# Design review: an antibody Fv against YcgF

The target is the blue light- and temperature-regulated antirepressor YcgF from Gammaproteobacteria.

Target sequence: MFLVRLVYASRVSDSLSTDDVAQILEHSRSNNRSHDISGLLCFNHEYFLQCLEGSRARVNALYQRILSDTRHQDILLLSYGEITERNFGRWSMGYIPASSIIRETTMRFSGKSEFNPYEMTGDSAHALLVELARNTPTLE

Starting Fv, numbered sequentially along each chain: VH: QITLKESGPTLVKPTQTLTLTCTFSGFSLSDPGIGISWIRQPPGKALEWLASIDSSDKKSYNPSLKSRLTVTKDTSKNQVVLTMTNMDPVDTATYYCARKDFSSSDYWGQGTLVTVSS VL: DIQMTQSPSSLSTSVGDRVTITCRASQDVFAFLAWYQQKPGKAPKLLIYDAPPNSSGVASRFSGSGSGTDFTFTISSLQPEDVATYFCQQGARDTLTFGQGTKLEIK

Modelled complex:
């Protein structure tokens, strides 16, 4: 079984609401639990940044569904590869509002204090998500 | 600089309809993720959300008051209007408009006290 | 409807003390929980949004924590200017619900 990690960014559509986020999280948790996918979603009014972990087949299938989801715009694959262990295995989908990221944390992983995943390397974006996960409680 | 101001009648008789206008500056309701919320506070009591409207014209209402509330916007005038029907003395409160930034309200008007009595 | 239960309803304590206020949601609000300070005769002021970051210009002695349904607001060392009523507010699912408020006084 090939364990993989996928990191992508996307732009938020102008119409995203907190009800939309709630639906995304609730559906992701149910679907990911049944397919052994784990991950972390970080978002604000401009960006999604997400990491997905699981089997090669399951992660690729989920990414194909994300590519056709109209709530995501300008989807950019930042990183994809085989991994030895999960970083977010305790969640079917964790979440962090990007507004909770302080400037100091952003500066550790980016050349700027502003959160913009389109200006980060895949490795730096992933490292940011791992750092944020340390303060996120288990939701299952 | 971001400001909001509530305007409308300060005295309303029971059964009448209240119409309040929020006029704001320093931001636009065309800005993504930005909206206006109406919140009231009876004297000495808790805050109560009434309604919100966002840049996409999506409207949300307090379920317990939904049948009495209408919120509309005029983006070109930087105004949002709240209408509340069938006013009662228990609706006496300070009414606020506030800028909604996604999930919270970061800038508030000074509030306007509306008294409902005969 | 999402109900917010805030406790305590009032609190009297001394300058320099640690203050803790809790808020419980009747269903999952994720991280969409804000804390407001309101002084008499004034509009509420946003202190904390999306469950830990302070709003701009807010003192570091104010902090928030929690996720899901259980949230905590803390003042690490109470100052005289912190006498106010504090409200939590959930913002999930396109609704806003405020807690009942906590009136904070100094002994």
């Amino acid at each position: 079984m090939f364990l993989v990690r996928l990191v992508y960014a996307s732009r938020v559509s102008d119409s995203l609401s907190t009800d939309d986020v709630a639906q995304i999280l609730e559906h992701s948790r149910s679907n990911n639990r049944s397919h052994d996918i784990s991950g972390l979603l970080c978002f604000n009014h401009e960006y999604f940044l997400q990491c997905l972990e699981g089997s090669r087949a399951r992660v690729n299938a989920l990414y194909q569904r994300i590519l056709s989801d109209t709530r995501h715009q300008d989807i950019l694959l930042l990183s994809y590869g085989e991994i030895t262990e999960r970083n977010f295995g305790r969640w079917s989908m964790g979440y962090i509002p990007a507004s909770s990221i302080i400037r100091e944390t952003t500066m550790r992983f980016s050349g700027k204090s502003e959160f913009n995943p389109y200006e980060m390397t895949g490795d730096s974006a992933h490292a940011l998500l791992v750092e944020l996960a340390r303060n996120t409680p288990t939701l299952e | 600089q971001i400001t909001l101001k509530e305007s409308g009648p300060t005295l309303v008789k029971p059964t009448q309809t209240l119409t309040l206008t929020c006029t704001f500056s320093g931001f636009s309701l065309s800005d993504p993720g930005i909206g206006i919320s109406w919140i009231r506070q009876p004297p000495g009591k808790a805050l109560e959300w009434l309604a919100s409207i966002d840049s996409s014209d999506k409207k949300s209402y307090n379920p317990s008051l939904k049948s009495r509330l209408t919120v509309t916007k005029d983006t070109s005038k930087n105004q949002v209007v709240l209408t509340m029907t069938n006013m009662d003395p228990v609706d006496t409160a300070t009414y606020y408009c506030a800028r909604k930034d996604f999930s919270s309200s970061d800038y508030w008007g000074q509030g306007t006290l509306v008294t409902v009595s005969s | 409807d999402i109900q917010m239960t805030q406790s305590p309803s009032s609190l009297s304590t001394s300058v320099g003390d640690r203050v803790t206020i809790t808020c419980r949601a009747s269903q999952d609000v994720f991280a969409f929980l804000a804390w407001y300070q309101q002084k008499p005769g004034k509009a509420p002021k946003l202190l904390i949004y999306d469950a830990p970051p302070n709003s701009s210009g807010v003192a570091s002695r104010f902090s928030g924590s929690g996720s899901g349904t259980d949230f905590t607001f803390t003042i690490s060392s109470l100052q005289p200017e912190d006498v106010a009523t504090y409200f939590c507010q959930q913002g999930a699912r396109d609704t806003l619900t405020f807690g009942q408020g906590t009136k904070l006084e100094i002994k």

Every structure and every effect on binding described here is a computational prediction, not a measurement.

## Round 1: VL D94P

VL D94P, in CDR-L3, is expected to reduce affinity sharply. The aspartate sits near the like charge of target D19, but it also hydrogen bonds with target S17, T18 and the D19 backbone. The proline variant cannot be placed reliably, so its contacts are unknown. Proline has neither a polar side chain nor a backbone NH, which is probably costly while the loop depends on those bonds. The starting design remains the reference.

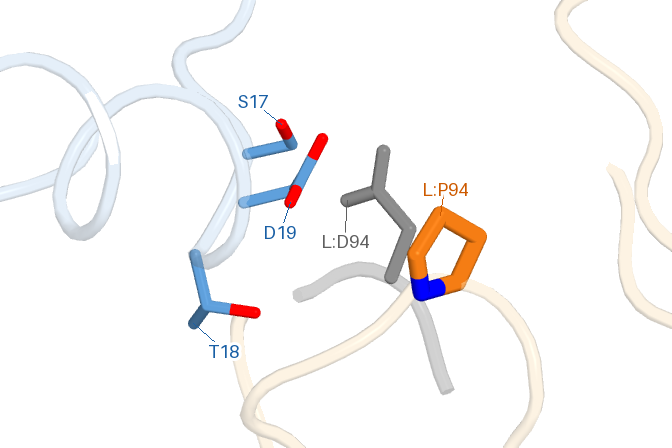
VL D94P beside target S17, T18 and D19, with the old side chain gray, the new one orange and target residues blue. Dashes in these pictures mark polar contacts in a single prediction; the text follows the consensus of the predictions, so the two can differ.

## Round 2: VH G33K

VH G33K is predicted to be neutral. The CDR-H1 glycine has no stable contact, whereas lysine reaches target H45 and, as the pose shifts, VH P32 meets target D14. In exchange, VH F102 leaves target F43 and VL A31 loses its backbone hydrogen bond to target Y95. Gains and losses may cancel, and the edit is not kept.

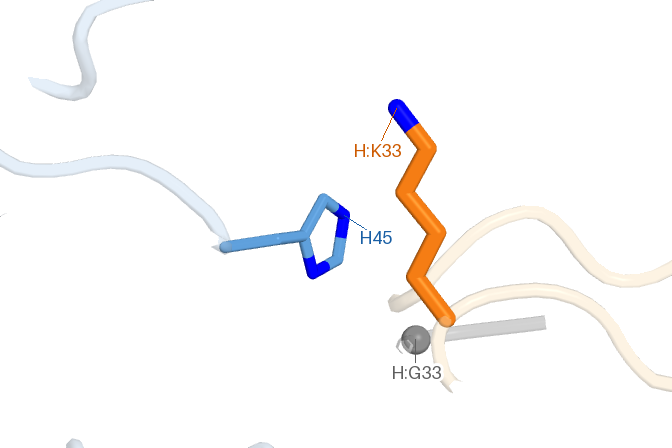
VH G33K with target H45.

## Round 3: VL F30W + VL Y49Q

With VL F30W + VL Y49Q, the modelled interaction gets weaker. In CDR-L1, tryptophan repeats what phenylalanine does, lying against target A22, L25, E26 and Y95 and keeping the backbone hydrogen bond to Y95. The framework tyrosine rests on target S99, which glutamine only grazes. Lost aromatic packing is a plausible cost, though the bulkier tryptophan could also contribute. Both edits are dropped.

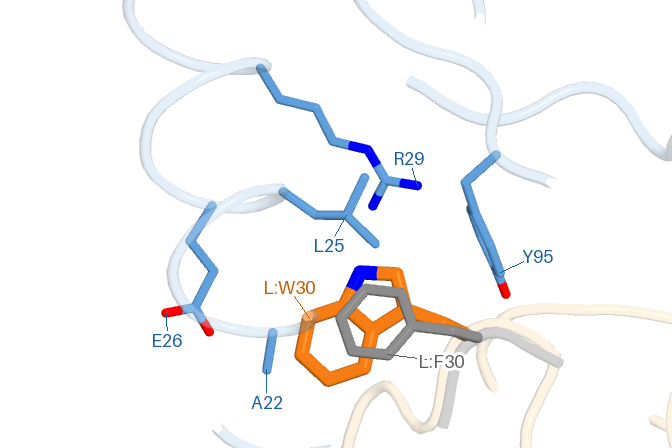
VL F30W among target A22, L25, E26, R29 and Y95.

## Round 4: VH D54R + VL P53T

VH D54R + VL P53T is expected to enhance affinity. In CDR-H2, an aspartate with no stable contact becomes an arginine that lies along target S17 and hydrogen bonds to the backbone of target L16. In CDR-L2, proline merely brushes target S100, while threonine sits against S99. The backbone bond from VL A31 to target Y95 is lost. Either new contact could explain the gain, and both edits enter the reference.

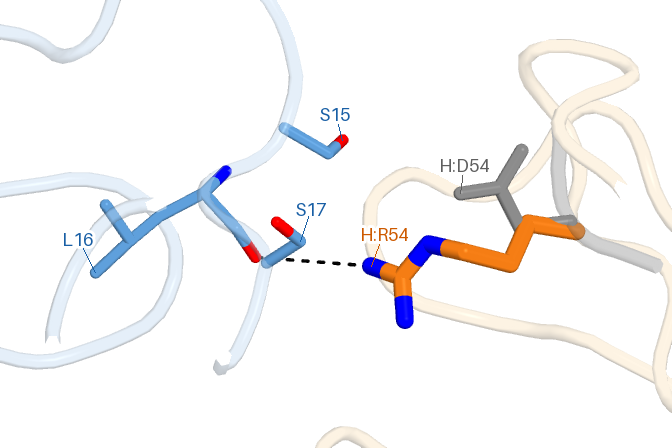
VH D54R next to target S15, L16 and S17.

## Round 5: VH D101F

Predicted binding is stronger with VH D101F. The CDR-H3 aspartate has no lasting partner on the target, but phenylalanine packs against target H45. An aromatic ring suits the flat histidine side chain, and removing a charge may also make this edge of the interface easier to bury. The edit is carried forward.

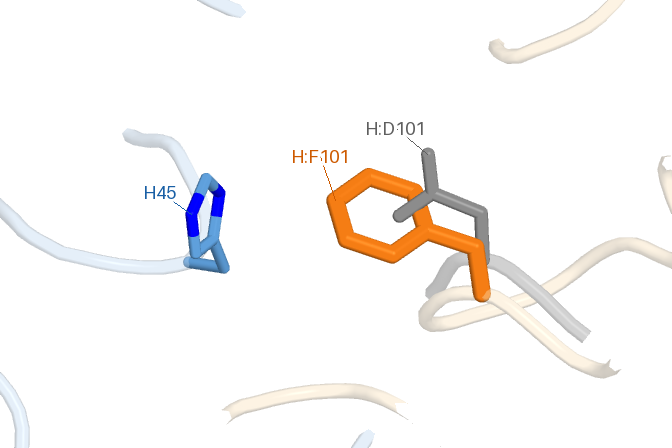
VH D101F with target H45.

## Round 6: VL G91L

VL G91L is predicted to be beneficial. Glycine and leucine make the same backbone hydrogen bond to target T18, so this CDR-L3 residue's own contacts do not explain the gain. Elsewhere, VH F102 gains contact with target V21, VL R93 and VL D94 lose their backbone bonds to T18, and VL R93 leaves target A22. Leucine may restrict the loop and settle its neighbors differently. It joins the reference.

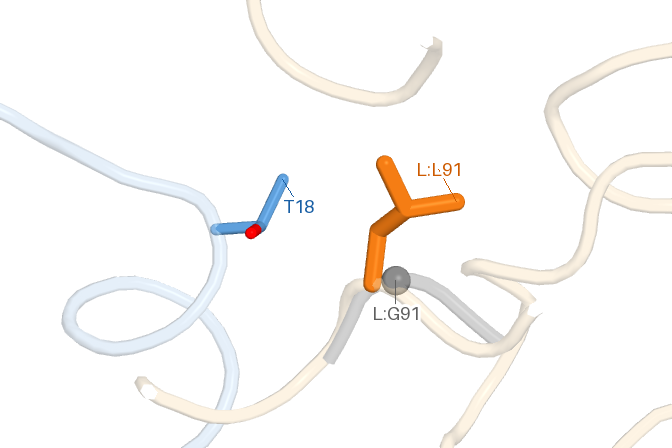
VL G91L beside target T18.

## Round 7: VH P32E

VH P32E leaves predicted binding essentially unchanged. Proline at this CDR-H1 position touches target D14, and so does glutamate. Placing an acid near another acid carries no evident penalty, perhaps because the carboxylate can turn toward solvent. The reference keeps proline.

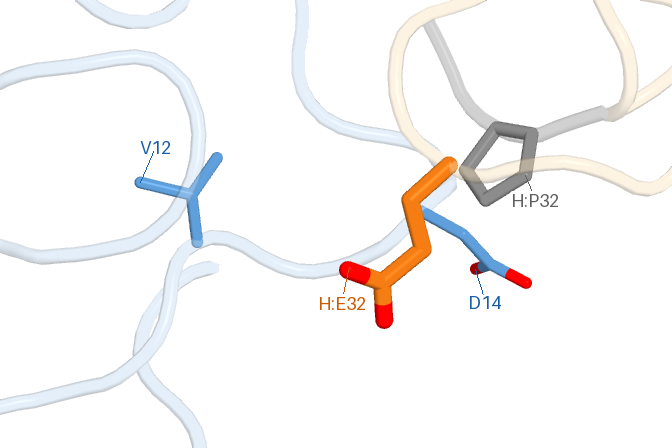
VH P32E near target V12 and D14.

## Round 8: VL T53P

VL T53P restores the starting residue, and the modelled interaction gets much weaker. In the reference, threonine now hydrogen bonds to the target S99 side chain and to the backbone of S99 and S100. Proline holds no stable contact, and VL A31 and VL Y49 also come away from target P97 and S99, respectively. New hydrogen bonds from VH R54 to target S15 and from VH S103 to target T18 do not compensate.

The threonine hydroxyl probably anchors this side of VL. That suggests it contributes to the gain in round 4, while leaving the share of VH R54 unresolved. Threonine stays.

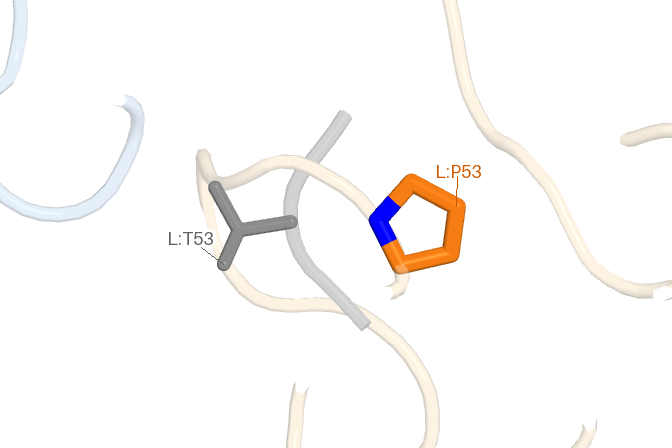
VL T53P, with the old binder laid onto the new pose and no target residue close enough to draw.

## Round 9: VL P52S

The predicted effect of VL P52S is neutral. Proline and serine both just skim target S100, and the added hydroxyl finds no bond to the target. Unlike its CDR-L2 neighbor, this position seems too peripheral to use one. The reference is unchanged.

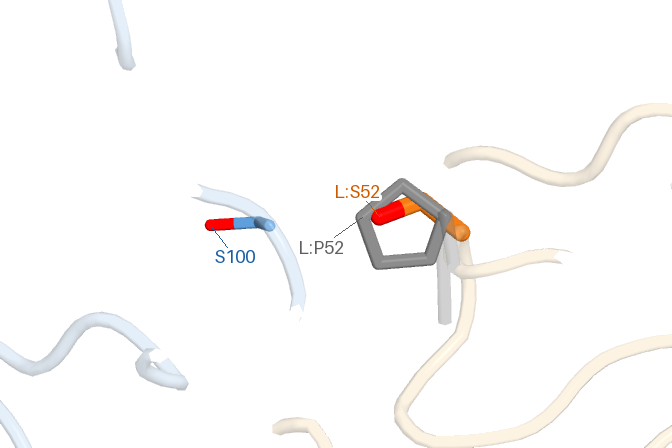
VL P52S near target S100.

## Round 10: VH G33K + VH S104K + VL A31V

The design carrying VH G33K + VH S104K + VL A31V is expected to be a stronger binder. Where glycine hardly reaches target D14, VH K33 forms a salt bridge with it and leans on target H45. VH position 104, in CDR-H3, has no stable contact as either residue. VL V31 covers target Y95 and P97 as alanine does, but offers those rings more nonpolar surface. VH R54 gains a hydrogen bond to the target S15 backbone, and VL A92 pairs backbone to backbone with target D19.

No single edit can take the credit, especially as VH G33K alone is predicted to be neutral on the starting design. All three are carried forward.

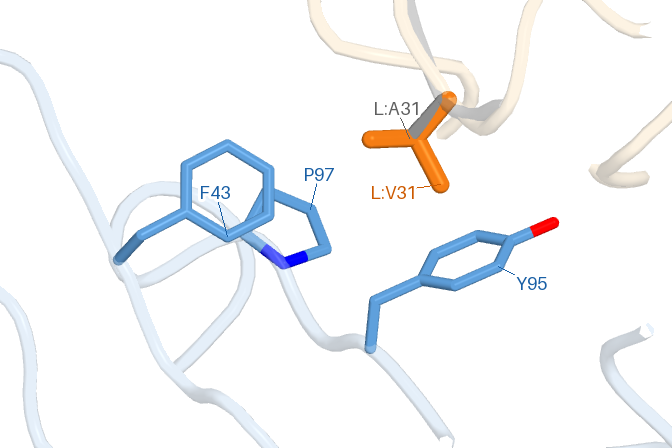
VL A31V with target F43, Y95 and P97.

## Round 11: VH K33N

VH K33N is expected to leave affinity about where it is. Asparagine keeps the contact with target H45 but gives up the salt bridge to target D14. That bridge therefore appears to add little, as is common when water competes for an ion pair. Lysine remains in the reference.

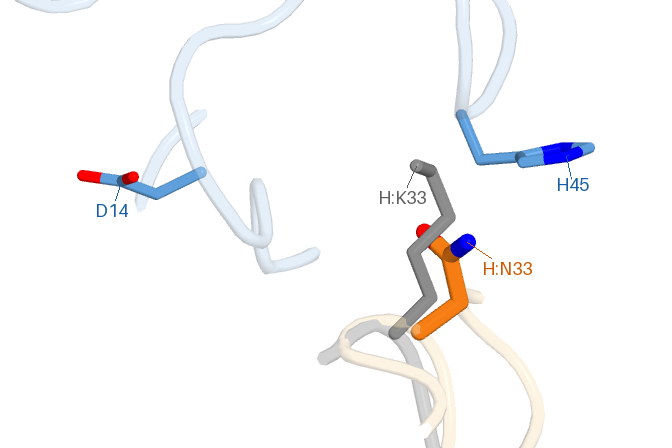
VH K33N with target D14 and H45.

## Round 12: VH P32Y

With VH P32Y, the modelled interaction holds steady. Tyrosine extends proline's contact with target D14 to S15, and VL S67 picks up target Y95. As in round 7, the position seems tolerant, and covering more of this target loop brings no clear benefit. The edit is set aside.

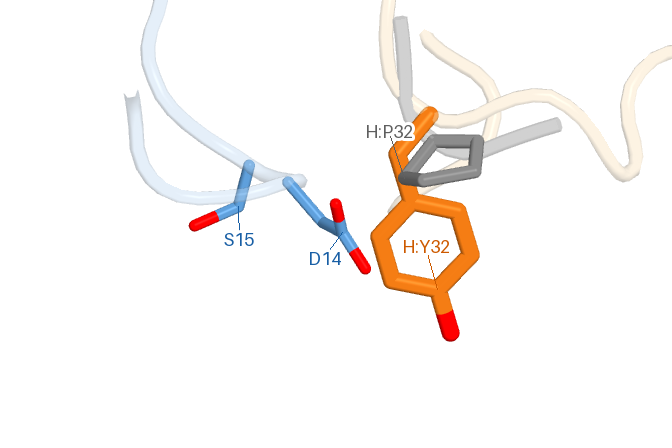
VH P32Y beside target D14 and S15.

## Round 13: VH F102W + VL A92V + VL D94P

Together, VH F102W + VL A92V + VL D94P are predicted to be neutral. Tryptophan retains phenylalanine's contacts with target S17, T18, V21, N44 and H45, but not F43. VL V92 keeps the backbone bond with target D19 and adds one to T18, while VL P94 replaces a like-charge approach to D19 with packing. VL R93 gains a salt bridge to D19, VL S67 meets target Y95, and VH R54 loses its bond to target S15.

The contrast with round 1 may arise because VL D94 has already lost its hydrogen bonds in this reference, leaving proline little to break. Compensation by the other edits is also possible. None is kept.

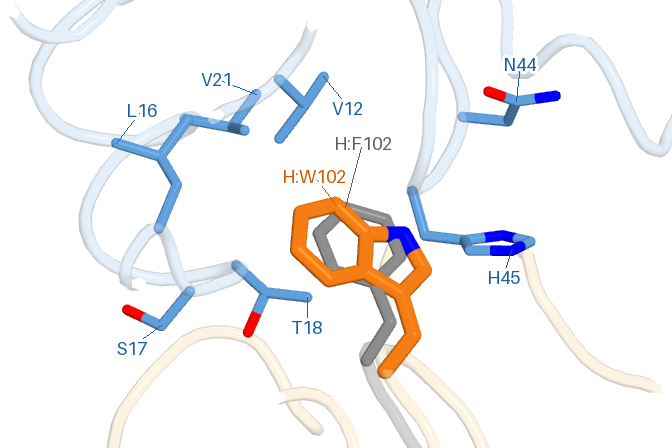
VH F102W among target V12, L16, S17, T18, V21, N44 and H45.

## Round 14: VH F102N

Predicted binding is far weaker with VH F102N. Phenylalanine spans target S17, T18, V21, F43, N44 and H45, whereas asparagine manages only contact with H45 and a backbone hydrogen bond to T18. VH F101 also loses target H45, VL V31 loses target Y95, and VH R54 loses its bond to target S15. New contacts, including VH K100 with target T18 and VL F32 with target L25, fail to make up the difference.

With tryptophan apparently tolerated, the likely requirement is a large ring to cover this partly nonpolar patch, which a small amide cannot do. Phenylalanine stays.

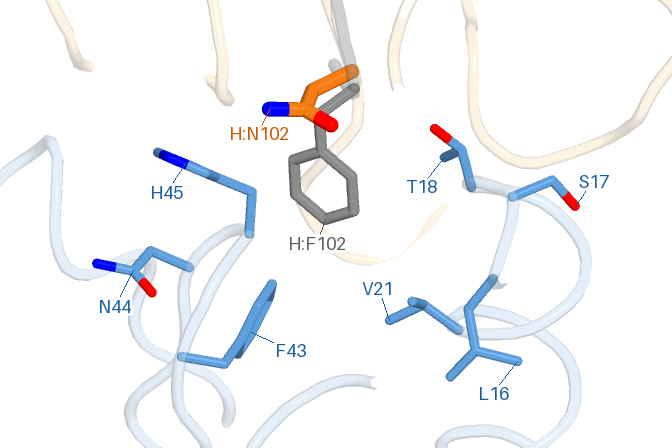
VH F102N among target L16, S17, T18, V21, F43, N44 and H45.

## Round 15: VH K33Y + VL R93H + VL D94L

VH K33Y + VL R93H + VL D94L makes little difference to expected affinity. Tyrosine keeps target H45 but loses the D14 salt bridge. Histidine gives up arginine's bridge to target E26 and only brushes target D19, while leucine packs against D19 without aspartate's repulsion. Elsewhere, VH K58 pairs with D19 and VH R54 meets target S17. Against that, VL D28 approaches the like charge of E26, VH F102 leaves S17, and VL A92 loses its bond with D19. These changes may offset one another, and the reference stands.

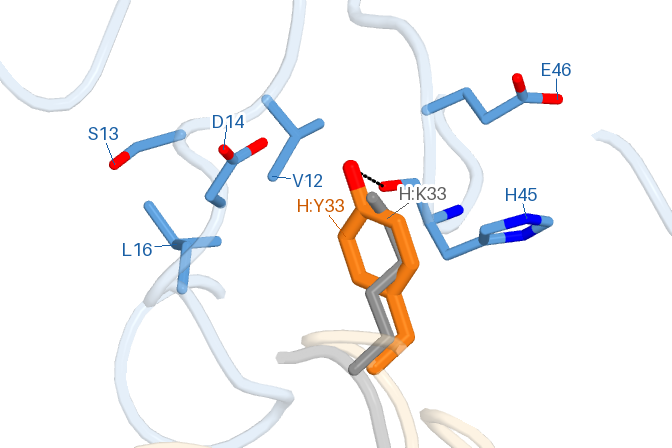
VH K33Y near target V12, S13, D14, L16, H45 and E46.

## The final design and what the target wants

The best design is the reference from round 10, expected to be a much stronger binder than the start. It carries VH G33K + D54R + D101F + S104K and VL A31V + P53T + G91L, and its interface is modelled with confidence.

Final Fv: VH: QITLKESGPTLVKPTQTLTLTCTFSGFSLSDPKIGISWIRQPPGKALEWLASIRSSDKKSYNPSLKSRLTVTKDTSKNQVVLTMTNMDPVDTATYYCARKFFSKSDYWGQGTLVTVSS VL: DIQMTQSPSSLSTSVGDRVTITCRASQDVFVFLAWYQQKPGKAPKLLIYDAPTNSSGVASRFSGSGSGTDFTFTISSLQPEDVATYFCQQLARDTLTFGQGTKLEIK

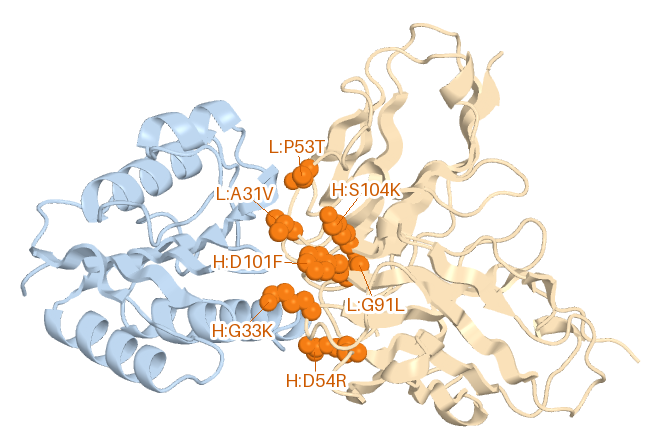
The final complex, with the target pale blue, the binder pale orange and side chains that differ from the start as orange spheres.

The predictions most clearly favor a large aromatic at VH 102, over target T18, V21 and F43 to H45, and a small hydrogen-bonding residue such as threonine at VL 53, facing target S99 and S100. Single edits also support phenylalanine at VH 101, against target H45, and leucine over glycine at VL 91. VL F30, V31, F32 and Y49 supply further packing, though none is tested alone. VH 32, VH 33 and VL 52 tolerate the substitutions tried, and the salt bridge to target D14 looks optional.

The predictions argue against a small polar residue at VH 102, proline at VL 53, and the pair VL F30W + VL Y49Q. They also disfavor proline at VL 94 while the aspartate there still hydrogen bonds to target S17, T18 and D19.